Designing a minibinder for a Cetobacterium phosphonoacetate hydrolase

The target is a phosphonoacetate hydrolase from Cetobacterium, or possibly one domain of it. The site combines helices and loops with the end of the target's chain.

Target sequence: MSTKKYKEKLSRVGEFGKDLARRSKSKCELCGASKVKLVIYELPPIPKEPDFNNCIFICEECLNKLNNLNKIKENDLRFLENSIWSETPIIKATSISLLTIIKNKFPWAEDVLYNGYVEKQDLENSEKIIF

Starting binder, a helical protein of 71 residues: DEMREKVEKIVKEHGKSAEVLVEYIEEVISKLESESEKYKFVNLMMEFARQYLDDDDIQILKLEATELLNQ

Predicted structure:
């Protein structure tokens, strides 16, 4: 992706920032960190048109982890034990998707999925995310 | 389910190359009518491919597969 296209994609969702801050109560929607810089992350695959419900509001630490899933260590995503219970549907779906990816490396992630209350709709939502 | 087992077998037999898997994904999704089914298939391919491909090849597979989904 060229630098120009990347900058254009960043501006396409910038207007969602107020609503995302409100939805997240200004906390990282994955790890729950407060009083940290939060950024808008568009869940892949990125849709042709901006979609508020395809955005999550997360801290830079979580952003770096999502951009480097191949380098995560066993405990880097432990916050998924909590975020799988999120009342925000897209955050629950994101958590299920991430747990599904890492369960082959980290048995604790499989346990979280088995013990989580994952409904049919939550599973379907998670399957649309391709990390 | 039945699709899951088929995908696992294909990736196990052919999953040494991101390029080969991309070609297979393109062929299969061209025959699927439902966008939901296309996404489900790609996710299954990715899930099993992570067991056999290194991280660089996984990133290539992801980028090319999502490009195919955006057509």
């Amino acid at each position: 992706m060229s630098t120009k296209k990347y900058k254009e994609k960043l501006s396409r969702v910038g207007e969602f920032g107020k609503d995302l801050a409100r939805r997240s109560k200004s906390k990282c929607e994955l790890c729950g960190a407060s009083k940290v810089k939060l950024v808008i992350y568009e869940l892949p695959p990125i849709p042709k048109e901006p979609d508020f419900n395809n955005c999550i509001f997360i801290c830079e630490e979580c952003l770096n982890k999502l951009n480097n899933l191949n380098k995560i260590k066993e405990n880097d995503l432990r916050f998924l034990e909590n975020s799988i219970w999120s009342e925000t549907p897209i955050i629950k779906a994101t958590s299920i998707s991430l747990l599904t990816i890492i369960k082959n490396k980290f048995p604790w992630a499989e346990d979280v999925l088995y013990n989580g209350y994952v409904e049919k709709q939550d599973l379907e939502n998670s399957e649309k995310i391709i990390f | 389910d039945e699709m899951r087992e088929k995908v696992e077998k294909i990736v196990k037999e052919h999953g040494k190359s991101a390029e080969v898997l991309v070609e297979y994904i393109e062929e299969v999704i061209s025959k699927l009518e439902s966008e939901s089914e296309k996404y489900k298939f790609v996710n299954l391919m990715m899930e099993f491919a992570r067991q056999y491909l290194d991280d660089d090849d996984i990133q290539i597979l992801k980028l090319e597969a999502t490009e195919l989904l955006n057509q």

All structures and binding changes described here are computed, and none has been checked by measurement.

At the start, binder helices 3 and 4 face the target. Binder Y39, V42, N43, R50 and K62 meet its tail, E127 to F131, while binder E47 and D55 reach target K103 and N70, respectively. Each mutant is compared with the parent sequence, meaning the best design so far.

The mutant E47->L, on helix 3, is predicted to bind more tightly and becomes the parent sequence. The glutamate's salt bridge with target K103 gives way to leucine resting against target T100, and binder K62 gains contact with target P44. Nonpolar contact seems to be worth more here than the charge pair.

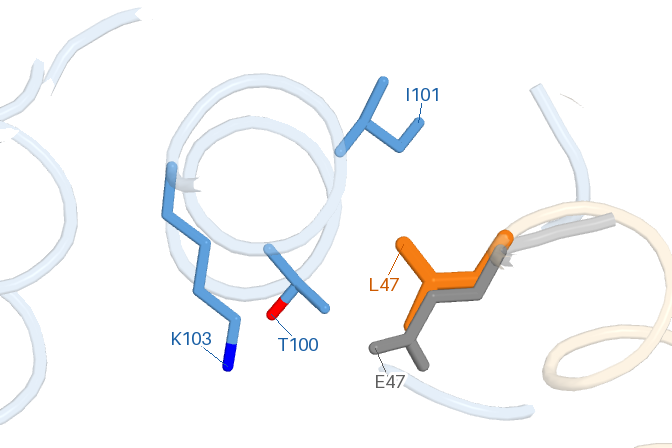
E47->L with target T100, I101 and K103, showing the old side chain in gray, the new one in orange and target residues in blue. The close-ups each come from a single predicted structure, whose polar contacts are dashed; a bond that most other predictions lack is treated as absent in the text.

With K40->R, the predicted effect is strongly negative. The lysine lies against target E127, whereas the arginine mutant cannot be placed reliably on the target. Both residues are positive, so the trouble may be arginine's larger, flatter tip.

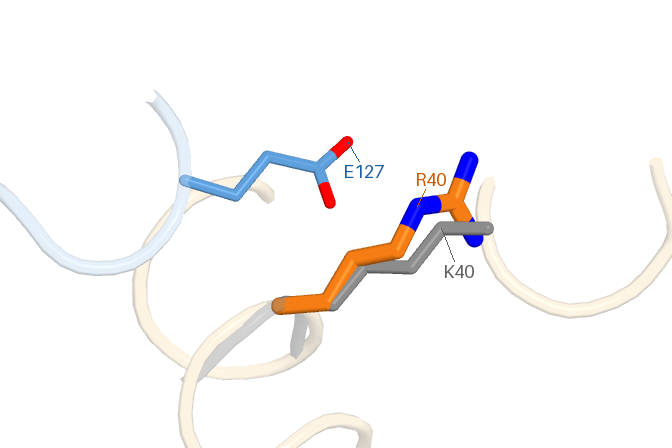
K40->R beside target E127, with the mutant overlaid on the parent's pose.

On helix 4, K62->Q gives a better predicted binder and is kept. Lysine leans on target P44 and F131, while glutamine hydrogen-bonds to the backbone of target I130, which plausibly anchors it more precisely. Elsewhere, binder N43 gains contact with target I130, binder R50 a hydrogen bond to target N70, and binder D55 a salt bridge with target K71.

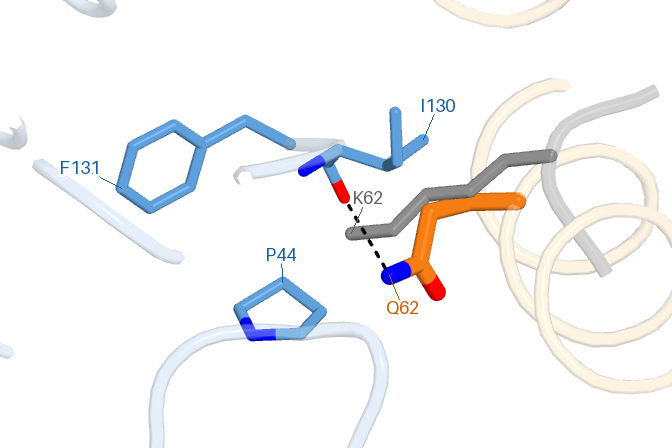
K62->Q with target P44, I130 and F131.

The I58->F mutant, also on helix 4, is predicted to bind more weakly. Isoleucine only grazes target N70, and phenylalanine only grazes target F131. Some contacts form elsewhere, but binder Y39 loses target I130 and the salt bridge from binder D55 breaks. The ring may unsettle the interface while adding little itself.

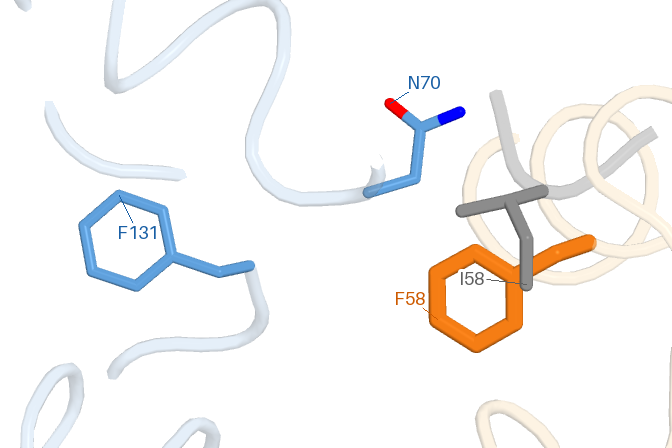
I58->F with target N70 and F131.

Back on helix 3, N43->S is predicted to be very damaging. Asparagine hydrogen-bonds to the backbone of target E127 and I129 and touches I130. Serine hardly reaches these residues, probably because it is too short, and the contacts of binder D55 rearrange as well.

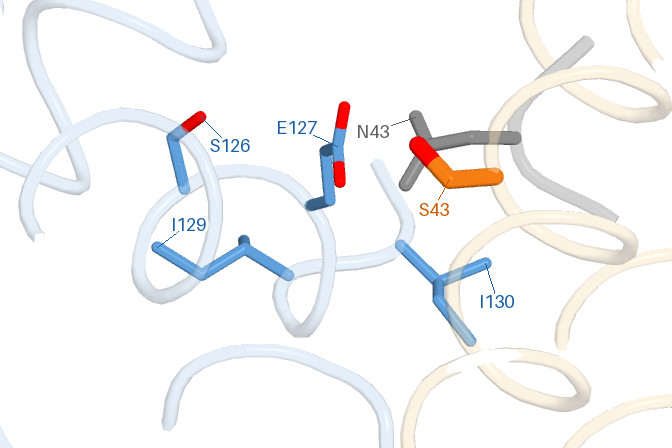
N43->S with target S126, E127, I129 and I130.

At the same position, N43->Q makes a poorer predicted binder. Glutamine gives up asparagine's hydrogen bonds for one to the backbone of target F131, and lies against target I101, I130 and F131. The binder shifts, and its R50 and D55 lose their hydrogen bonds to target N70. Apparently the amide works best at asparagine's length.

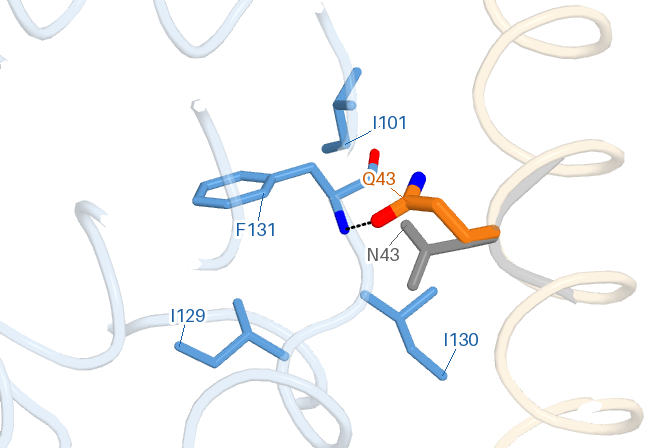
N43->Q with target I101, I129, I130 and F131, with the parent overlaid on the mutant's pose.

The change D55->N, early in helix 4, is predicted to be advantageous and joins the parent sequence. Aspartate bonds to target N70 and pairs with K71; asparagine instead hydrogen-bonds to target N68 and the backbone of N67. New bonds also link the backbone of binder L53 to target N70, and binder Q59 to the backbone of target N67. Unlike aspartate, an amide can donate hydrogen bonds, which may suit this polar stretch.

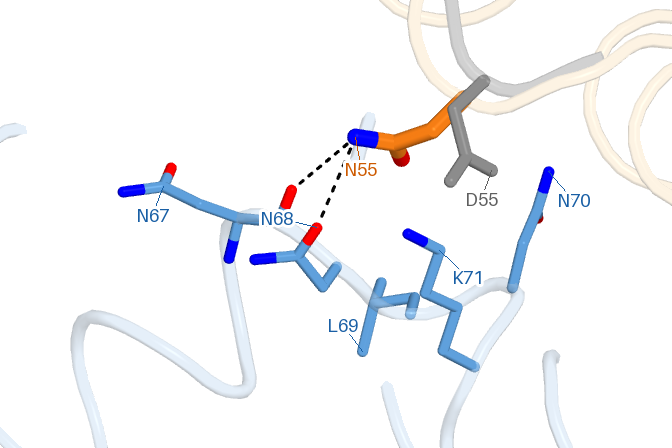
D55->N with target N67, N68, L69, N70 and K71.

In the adjoining loop, D54->A is predicted to be tolerated, with about the same binding, and is not adopted. Aspartate merely brushes target N70, and alanine has no lasting contact. Nearby hydrogen bonds from binder L53 to target N70 and binder N55 to target N67 disappear, suggesting that they are dispensable.

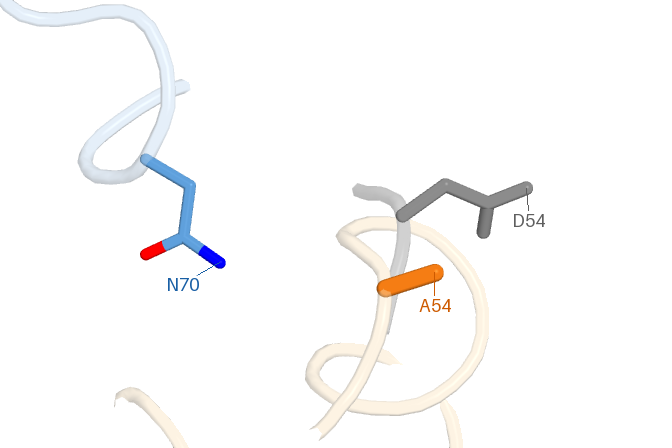
D54->A beside target N70.

The helix 3 mutant R50->S is predicted to bind far more weakly. Arginine lies along target L69 and N70 and hydrogen-bonds to both that N70 and the backbone of target F131. Serine presumably cannot span these separate parts of the site, and no dependable binding position emerges.

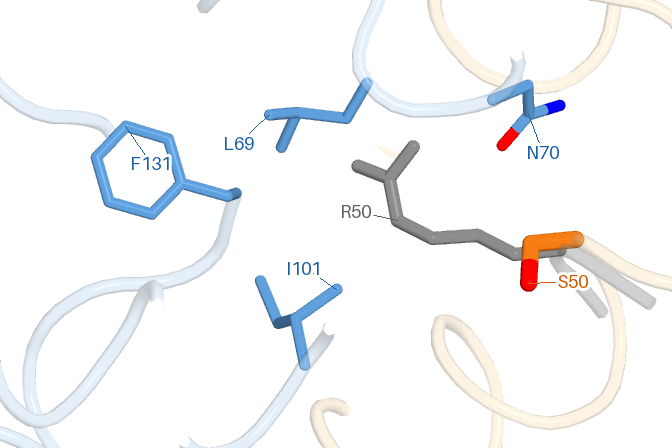
R50->S on the parent's pose, with target L69, N70, I101 and F131.

Together, Q59->L and E64->K on helix 4 give a much better predicted binder, and both are carried forward. Position 59 trades its hydrogen bond to the backbone of target N67 for a glancing touch, while position 64 has no stable target contact before or after. Binder T66 gains contact with target P44. These contacts do not explain so large a gain, and neither change can be credited alone.

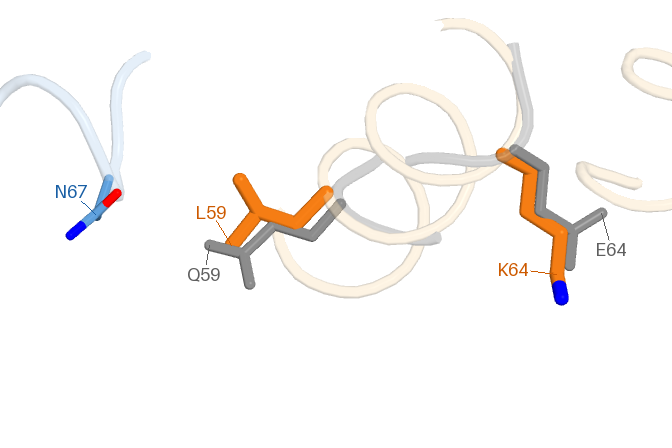
Q59->L and E64->K, with target N67.

For N55->F, the predicted effect is strongly negative. Asparagine bonds to target N67 and N68, but the mutant has no convincing placement. A bulky ring cannot make those hydrogen bonds and probably fits this polar patch poorly.

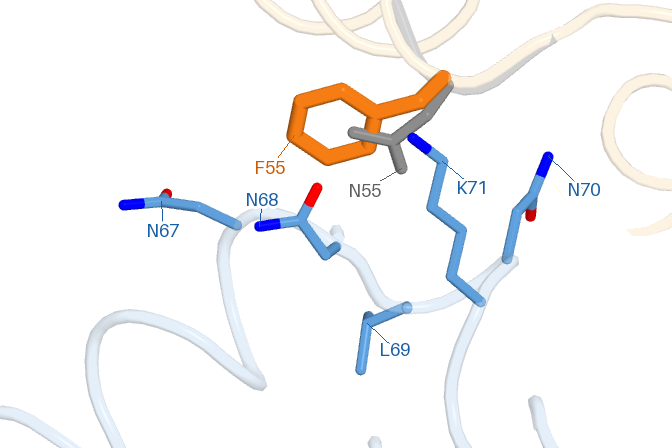
N55->F on the parent's pose, with target N67, N68, L69, N70 and K71.

R50->K yields a much poorer predicted binder. Lysine keeps the bond to the backbone of target F131 but loses arginine's contacts with target L69 and N70, and binder L53, N55 and Q62 also lose interactions. Positive charge alone seems insufficient without arginine's broad, branched tip.

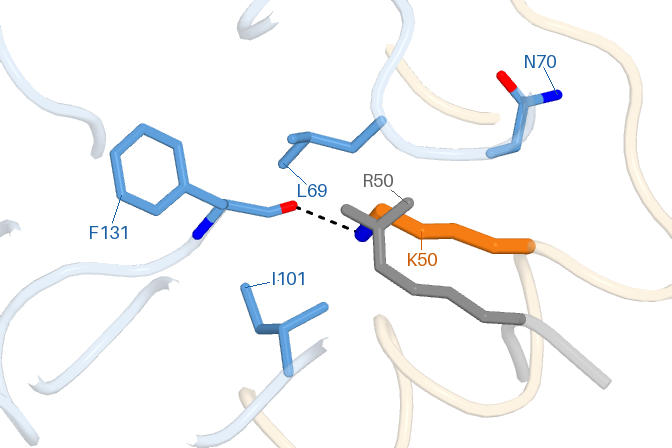
R50->K with target L69, N70, I101 and F131.

Near the end of the binder's helix 4, L69->N is predicted to be severely damaging. Leucine sits against target I130, and with asparagine the model finds no reliable complex. A polar amide is likely a poor partner for that hydrophobic side chain.

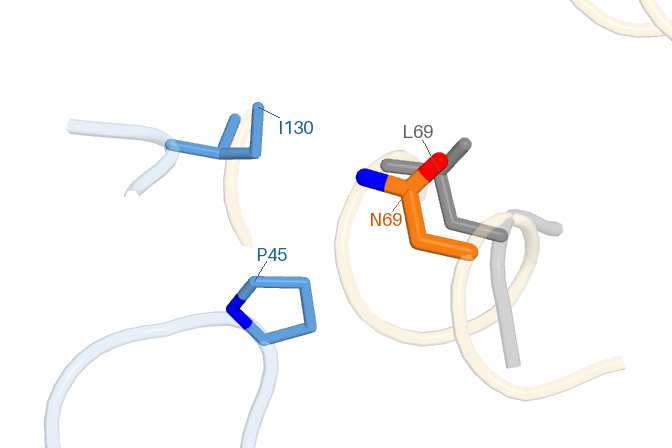
Binder L69->N on the parent's pose, with target P45 and I130.

A binder carrying L47->M and L69->V is predicted to bind much more weakly. In the parent sequence, these leucines rest on target I101 and I130, respectively. Methionine only skims target N104, valine scarcely reaches target I130, and binder T66 loses target P44. Looser hydrophobic packing is a likely cause, though the share of each change is unknown.

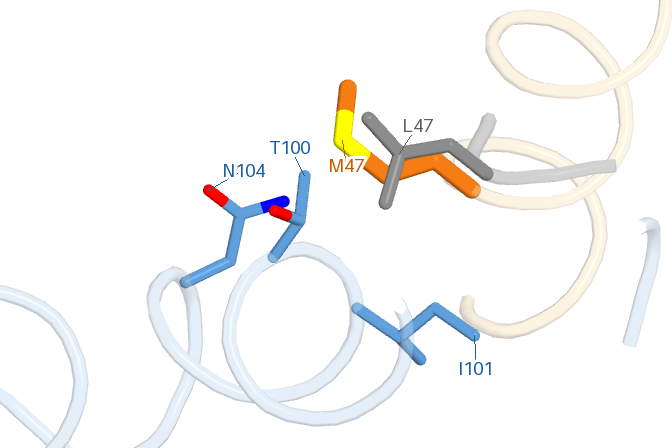
L47->M with target T100, I101 and N104.

The change R50->N is predicted to be highly damaging. In place of arginine's bridge between target N70 and F131, there is no trustworthy bound arrangement. Asparagine can form hydrogen bonds but probably lacks the reach; taken with serine and lysine, it suggests that both length and tip shape matter.

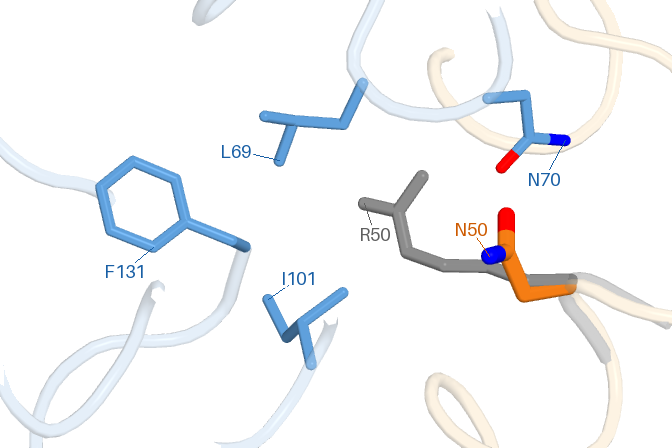
R50->N on the parent's pose, with target L69, N70, I101 and F131.

With Y39->F on helix 3, the predicted effect is about neutral, and the parent sequence stays. Phenylalanine retains tyrosine's contacts with target P45, K128 and I130 and adds E127. The ring appears to do the work, with little help from the hydroxyl.

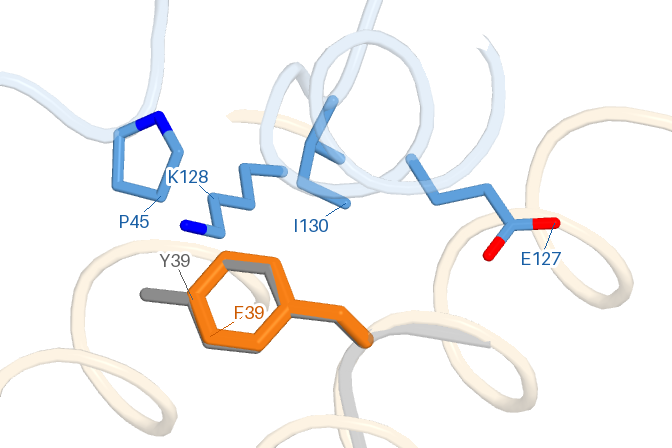
Y39->F with target P45, E127, K128 and I130.

Combining L53->R in the binder's loop with N70->R on its helix 4 gives a far poorer predicted binder. Position 53 keeps its backbone bond to target N70. Binder position 70 still bonds to the backbone of target I46, but its own backbone bond to target K48 becomes a simple contact, and binder T66 loses target P44. Added positive charge near target lysines may be unfavorable, but the two changes cannot be separated.

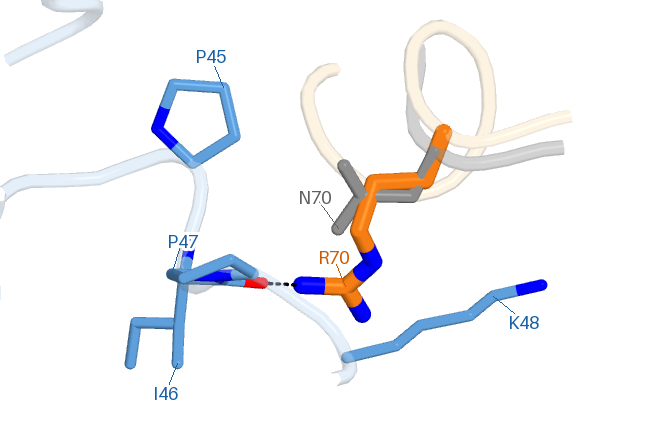
Binder N70->R with target P45, I46, P47 and K48.

The best design overall carries E47->L, D55->N, Q59->L, K62->Q and E64->K. It is a far better predicted binder than the start, and its interface is modelled with confidence.

Final sequence: DEMREKVEKIVKEHGKSAEVLVEYIEEVISKLESESEKYKFVNLMMLFARQYLDNDDILILQLKATELLNQ

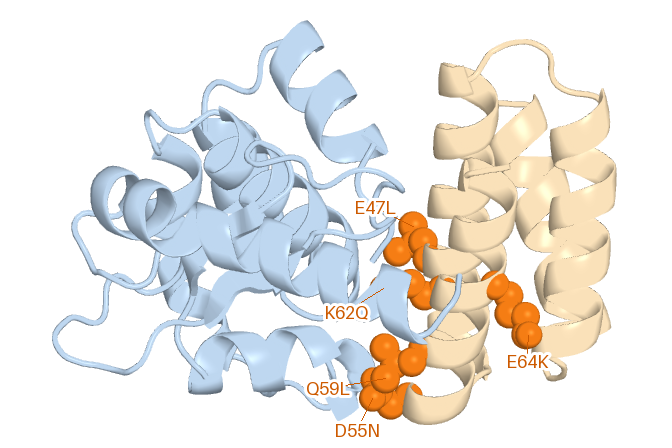
The whole final complex, with the target in pale blue, the binder in pale orange and side chains that differ from the start as orange spheres.

The predictions favor a binder that grips the target's tail with both hydrophobic contact and hydrogen bonds. Binder Y39, V42, T66 and L69 surround target I130, with either tyrosine or phenylalanine serving at 39 and leucine preferred at 69. Amides engage the tail's backbone: asparagine at binder position 43 and glutamine at 62. Arginine at binder position 50 links the tail to target N70, asparagine at 55 suits the polar patch at target N67 and N68, and leucine at 47 covers target I101. Lysine is preferred to arginine at binder position 40, and the binder's L59 and K64 are supported only as a pair.

The predictions argue against changing the side chain's length at binder position 43, replacing the arginine at 50, putting a bulky ring at 55 or 58, making 69 polar, or adding arginines at 53 and 70 together. Against this target, even a chemically similar replacement can be costly in the models when its reach or shape differs.